# Editing an antibody Fv against a Termititenax helix-turn-helix protein

A lysine near the end of a helix, offering both a positive charge and a backbone open to hydrogen bonding, marked the site studied here. The target was a helix-turn-helix domain containing protein from Termititenax, possibly represented by just one domain, and the binder was an antibody Fv.

Target sequence: MSDSQELQELCAILAKCCPKLSGEFLRAILTPNELRELCQRWRIIKMLAAGKAQREIAQTLKTSLCKITRGSRELQKKNSPLLQALQIRKQLRSQ

Starting design: VH: QVQLRESGPGLVKPSQTLSLTCTVSGDSVTSSNVNWNWIRQRPGRGLEWIGYIYSNGVTYYNPSLRSRIAISLETAKNQLSLRLSSVSAADTAIYYCARAGLPNPSSRFLLALIFWGQGTLVTVSS VL: DIQMTQSPSSLSASVGDRVTITCRASHNVYTLLNWYQQKPGKAPKLLIYAADNLHSGVPSRFSGSGSRTDFTLTISSLQPEDFAAYYCQQDLLDYYTFGQGTRLEIK

All structures and outcomes were computed, by comparing predicted interfaces, and none was measured. The prefixes H: and L: mark the binder's heavy and light chains, each numbered sequentially, and residues without a prefix belong to the target.

At the start, the heavy chain's CDR-H2 loop lay along the target's tail from Lys90 to Gln95, while CDR-H3 met Gln84. On the light chain, CDR-L1 covered Leu75, Gln76 and Leu83, CDR-L2 reached Lys78, and CDR-L3 spanned Ala49, Ala50, Gln87, Lys90 and Arg93. This design was the first lead.

## Round 1

H:V34T + H:F109Y + L:D52W ranked lower than the starting design and was discarded. Position H:34, in CDR-H1, had no stable contact as either residue. In CDR-H3, H:Tyr109 rested on Ile88 where the phenylalanine had met Gln84, and L:Trp52 replaced a salt bridge to Lys78 with packing against it. CDR-H2 shifted toward Ser94, giving up hydrogen bonds to the backbones of Lys90 and Gln91. No single edit could be blamed.

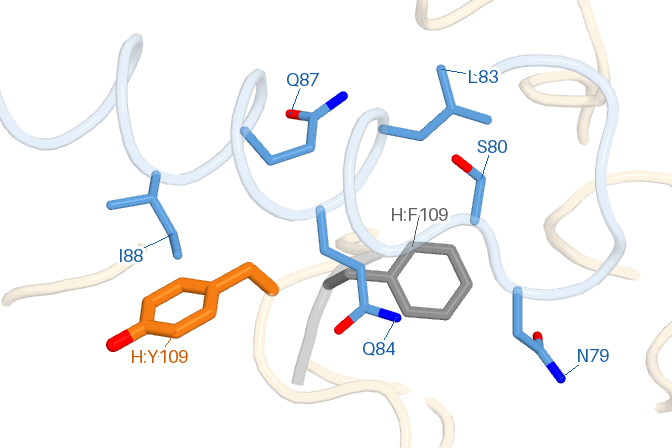
H:F109Y beside target Gln84 and Ile88, with the old side chain gray, the new one orange and target residues blue. The close-ups each come from a single predicted structure, whose polar contacts are dashed; the discussion ignores those that don't recur across predictions.

## Round 2

H:N33D + H:F109Y was predicted to be tolerated, leaving the lead unchanged. Position H:33, in CDR-H1, only grazed Gln91 with or without a charge. H:Tyr109 kept Gln84 and added Ile88, while H:Tyr60 lost its contact with Gln95, so small gains and losses may have cancelled.

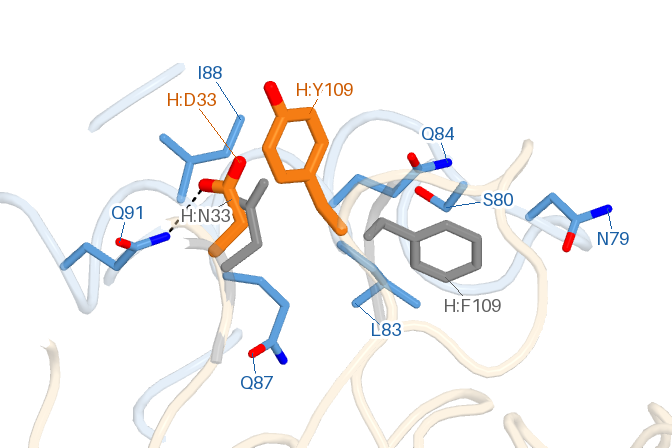
H:F109Y and H:N33D with target Gln84, Ile88 and Gln91.

## Round 3

With H:N56S alone, predicted affinity was lower, and the asparagine stayed. It had hydrogen-bonded from CDR-H2 to the backbone of Gln91, whereas the shorter serine bonded to that of Ser94. H:Tyr54 and H:Val58 also settled against Ser94, but H:Tyr54 and H:Tyr60 both let go of Lys90, and H:Tyr60 lost Gln95. In this setting, the new hold on the tail apparently did not repay those losses.

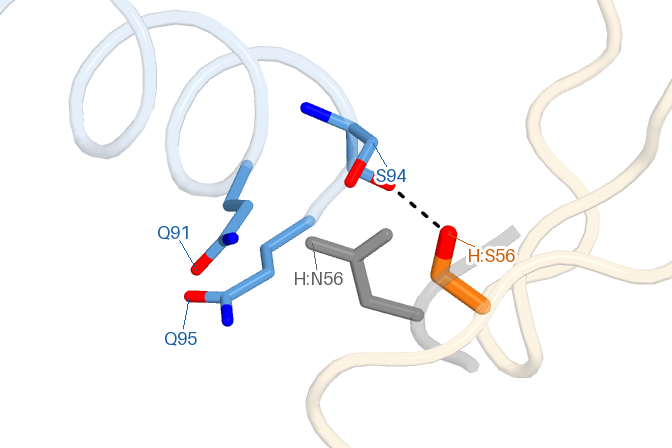
H:N56S near target Gln91, Ser94 and Gln95.

## Round 4

H:N33T + H:R108I + L:Y30L ranked far lower and was rejected. No reliable binding pose emerged, so the new contacts could not be read. H:Asn33 and H:Arg108 had only brushed Gln91 and Gln84, whereas L:Tyr30 had packed against Leu75, Gln76 and Leu83. Loss of that ring was the likeliest cause, although this round did not isolate it.

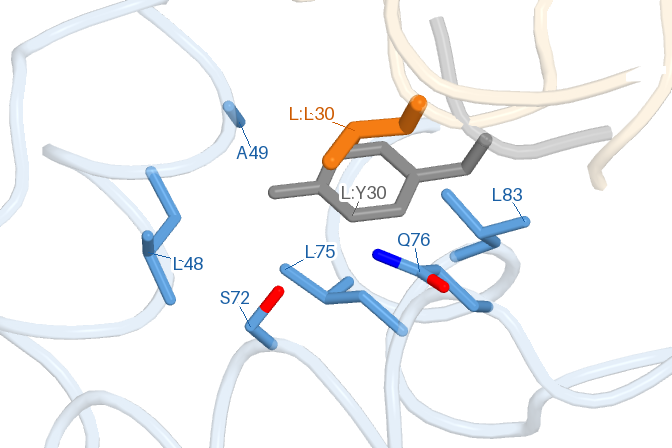
L:Y30L with target Leu75, Gln76 and Leu83.

## Round 5

H:F109Y + L:D52W + L:L93F was predicted to bind better and became the current lead. As in round 1, H:Tyr109 moved from Gln84 to Ile88, and L:Trp52 lay against Lys78 in place of the salt bridge. In CDR-L3, L:Phe93 preserved the leucine's contact with Ala50 and its backbone hydrogen bond to Lys90, and extended onto Gly51. L:Asp91 lost its salt bridge to Lys90.

A flat ring suits a surface of alanine and glycine, where small residues let it approach the backbone. The contrast with round 1 pointed to L:Phe93, but that variant had also carried H:V34T, so the credit remained uncertain.

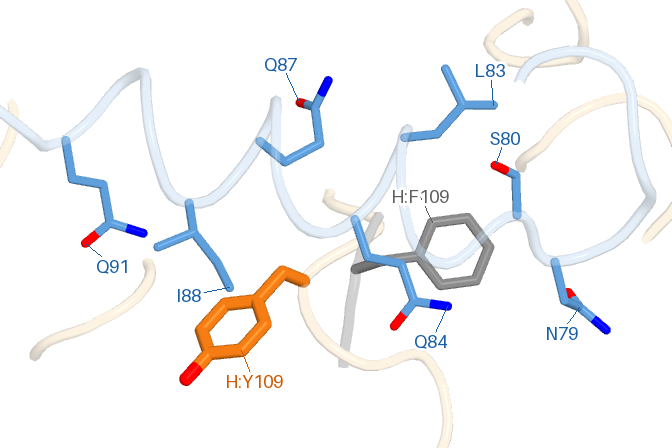
H:F109Y among target Gln84, Gln87 and Ile88.

## Round 6

H:Y52R + H:Y109W + L:L92D was predicted to be severely damaging and was dropped. The model could not place the variant with confidence. Previously, H:Tyr52 had been at the edge of Lys90, H:Tyr109 on Ile88 and L:Leu92 on Ala49. An arginine near a lysine, a bulkier ring and a carboxylate against a methyl group were all plausible liabilities.

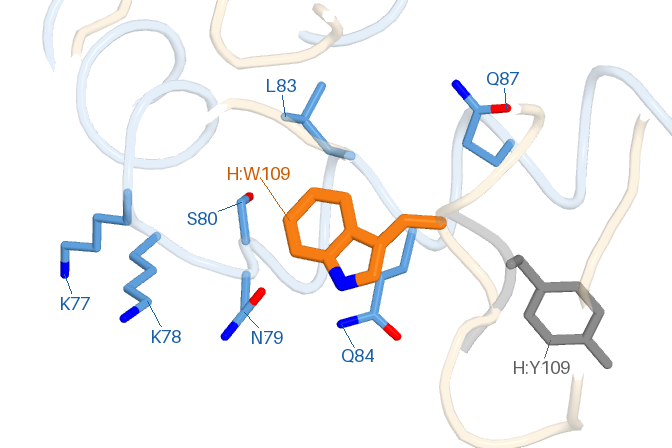
H:Y109W with target Leu83, Gln84 and Gln87.

## Round 7

Predicted affinity was much lower for H:L110F + L:Y30D + L:D94N, and the lead stood. Again there was no dependable pose. H:Leu110 had packed against Gln84, and L:Asp94 had made only marginal contact with Lys90 in the current lead. The harshest change chemically was at L:30, where a small charged group replaced a ring covering two leucines, but the three effects could not be separated.

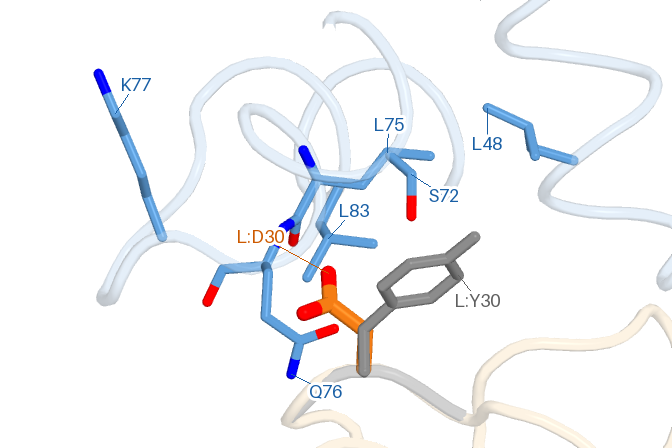
L:Y30D overlaid on the lead's pose, near target Leu75, Gln76 and Leu83.

## Round 8

H:N33D + L:D91S ranked about level with the current lead and was not adopted. H:Asn33 had by now formed a hydrogen bond to Gln91, which weakened to a glancing contact with aspartate, and H:Tyr60 lost Gln95. L:Ser91 retained the hydrogen bond to Lys90. Because that bond came from the binder's backbone, it presumably did not need the acidic side chain.

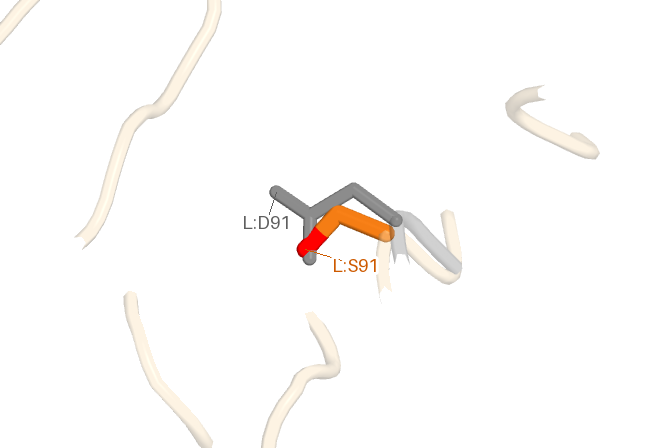
L:D91S, with no target residue close enough to be drawn.

## Round 9

H:R108P + L:W52D left predicted affinity essentially unchanged, so the lead was retained. H:Arg108 had packed against Gln84, which proline scarcely reached, while L:Asp52 restored the salt bridge to Lys78. Lysine can pair with an acid through its charged tip or with a ring along its hydrocarbon stem. Either arrangement seemed acceptable, though the two edits might have offset each other.

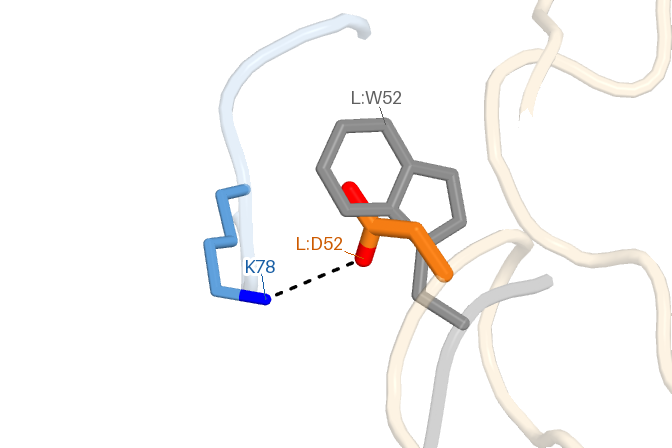
L:W52D beside target Lys78.

## Round 10

H:Y109F + L:T31I was predicted to bind much worse and was set aside. H:Phe109 stayed on Ile88, and L:Ile31, in CDR-L1, packed against Leu83 where threonine had skimmed Gln76 and Leu83. L:Asp91 regained its salt bridge to Lys90, and H:Tyr60 lost Gln95. Each edit removed a hydroxyl, but these modest contact changes did not explain so large a decline.

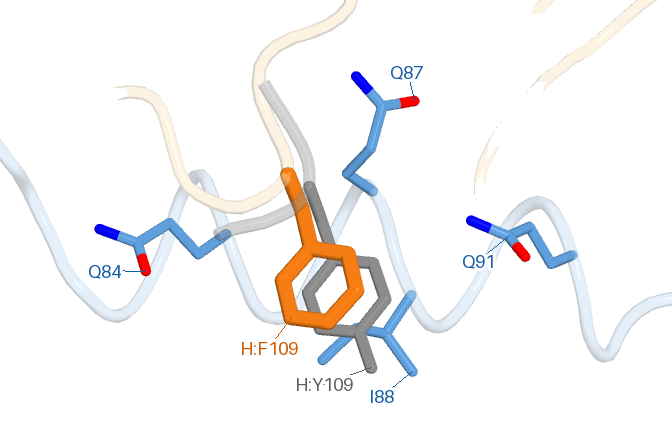
H:Y109F with target Gln84, Gln87, Ile88 and Gln91.

## Round 11

H:Y109N + L:L32R + L:D94G ranked far below the current lead and went no further. It yielded no trustworthy pose. The edits removed the ring lying on Ile88, put a charge where L:Leu32 had packed against Leu83, and deleted a side chain at the fringe of Lys90. Making two nonpolar contacts polar at once may have been the main cost.

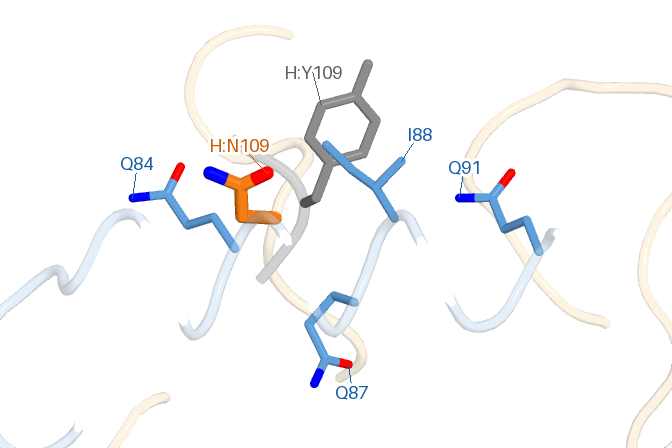
H:Y109N overlaid on the lead's pose, near target Gln84, Gln87 and Ile88.

## Round 12

L:Y30L alone was predicted to be highly damaging, and the tyrosine was kept. The complex no longer had a well-defined pose, showing that this edit was sufficient for a collapse like that of round 4. Hydrophobicity alone was evidently not enough. Spanning Leu75, Gln76 and Leu83 probably required the tyrosine's broad ring, and perhaps its hydroxyl.

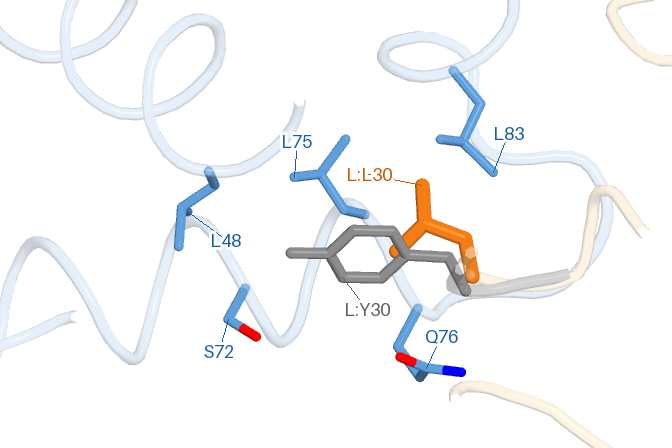
L:Y30L overlaid on the lead's pose, with target Leu48, Leu75, Gln76 and Leu83.

## Round 13

Predicted affinity was higher with H:L110F, which was carried forward into a new lead. The leucine had packed against Gln84, and phenylalanine covered Asn79 as well, plausibly because an aromatic face can lie against flat amide groups. CDR-H2 also rearranged, with H:Tyr54 and H:Asn56 leaving Lys90 and Gln91 for Ser94, and H:Val58 releasing Arg93. This result suggested that the other edits had caused the decline in round 7.

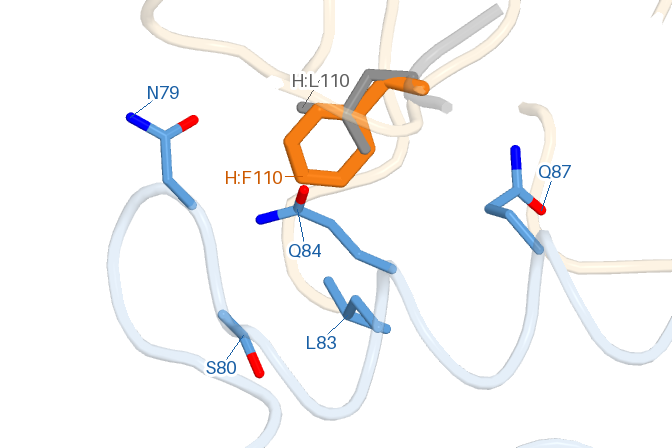
H:L110F beside target Asn79 and Gln84.

## Round 14

H:Y60L + L:Y30K was predicted to bind far worse and was rejected. No credible pose was found. H:Tyr60 had been only loosely in touch with Arg93, whereas L:Tyr30 now covered Leu48 in addition to Leu75, Gln76 and Leu83. A flexible, charged lysine was probably a poor match for three leucines, although H:Y60L may have contributed.

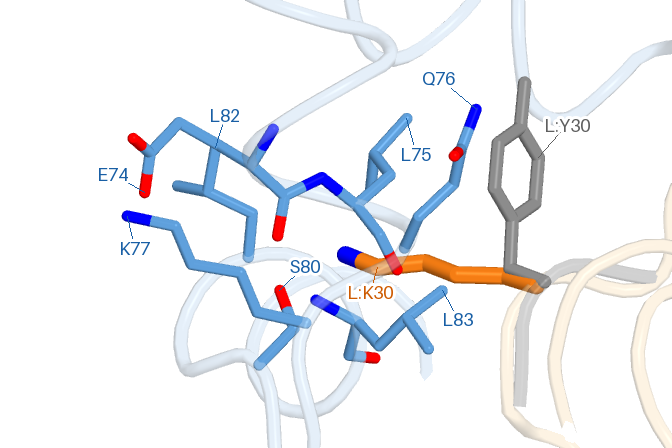
L:Y30K overlaid on the lead's pose, near target Leu75, Gln76 and Leu83.

## Round 15

L:N28Q + L:Y30Q ranked lower, and the current lead remained. L:Gln28 lost the asparagine's faint contact with Gln76. L:Gln30 still packed against Leu75 and Leu83, but no longer against Leu48 or Gln76. Unlike the other variants at L:30, this one kept a pose, yet its narrower coverage again suggested a preference for the ring.

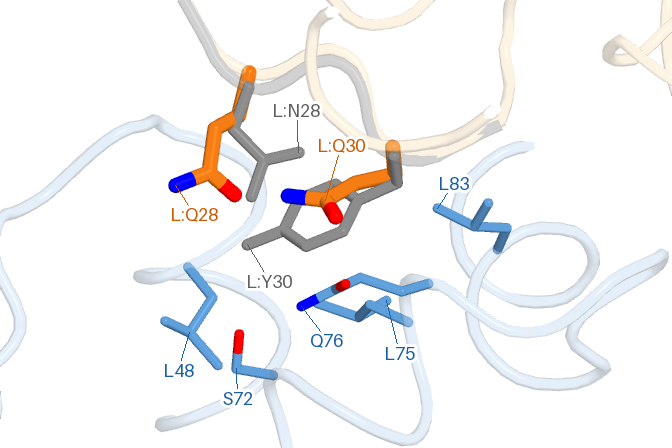
L:Y30Q and L:N28Q with target Leu48, Leu75, Gln76 and Leu83.

## Round 16

H:V34T + H:N56S was predicted to be advantageous and became the lead. Where valine had hardly reached Gln91, H:Thr34 hydrogen-bonded to it through its own backbone. H:Ser56 still packed against Ser94, but its hydrogen bond moved from the backbone of Ser94 to that of Arg93. H:Ser55 took over the bond to Ser94, H:Tyr54 shifted from Ser94 onto Arg93, and H:Tyr60 gained a hydrogen bond to Arg93.

Both edits had appeared in lower-ranking variants, in rounds 1 and 3. CDR-H2 had since moved toward Ser94, so the serine may have refined an arrangement already in place. Its contribution could not be separated from the threonine's.

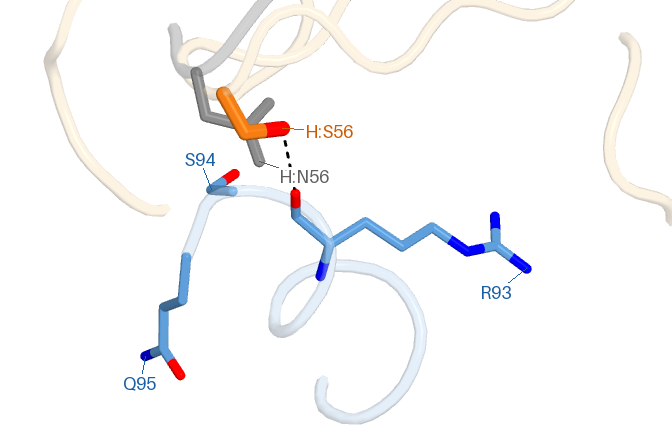
H:N56S with target Arg93, Ser94 and Gln95.

## The best design

The round 16 lead was the best overall, ranking far higher than the start and having a confidently predicted interface. It carried H:V34T + H:N56S + H:F109Y + H:L110F + L:D52W + L:L93F.

Final design: VH: QVQLRESGPGLVKPSQTLSLTCTVSGDSVTSSNTNWNWIRQRPGRGLEWIGYIYSSGVTYYNPSLRSRIAISLETAKNQLSLRLSSVSAADTAIYYCARAGLPNPSSRYFLALIFWGQGTLVTVSS VL: DIQMTQSPSSLSASVGDRVTITCRASHNVYTLLNWYQQKPGKAPKLLIYAAWNLHSGVPSRFSGSGSRTDFTLTISSLQPEDFAAYYCQQDLFDYYTFGQGTRLEIK

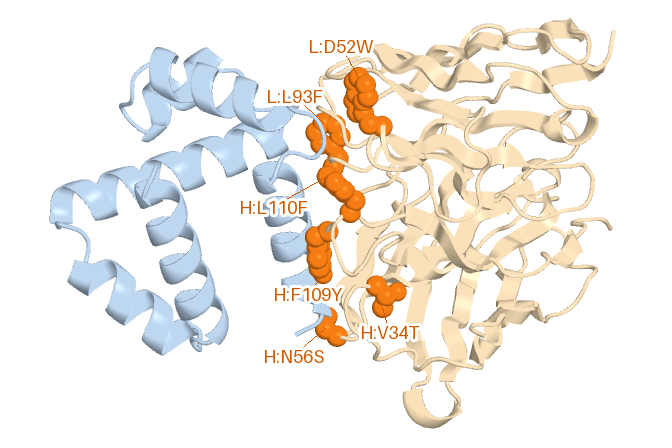
The whole final complex, with the target pale blue, the binder pale orange and side chains that differ from the start as orange spheres.

## What the target wants from a binder

The predictions favored aromatic coverage of the target's leucines and amides. The clearest cases, each tested alone, were tyrosine at L:30 over Leu75, Gln76 and Leu83, and phenylalanine at H:110 over Asn79 and Gln84. With less direct evidence, they favored tyrosine at H:109 against Gln84, Gln87 and Ile88, phenylalanine at L:93, and leucines at L:32 and L:92 against Leu83 and Ala49.

Lys90 was held by backbone hydrogen bonds from L:91 to L:93, and a salt bridge to it appeared dispensable. Lys78 seemed to accept either tryptophan or aspartate at L:52. Along the tail, the predictions favored threonine at H:34 together with serine at H:56, though only in the later design, where H:Tyr54, H:Tyr60 and L:Asp94 converged on Arg93.

The changes to avoid, on these predictions, were replacing L:Tyr30, introducing charges against the nonpolar contacts, and combining the loss of the H:109 hydroxyl with isoleucine at L:31.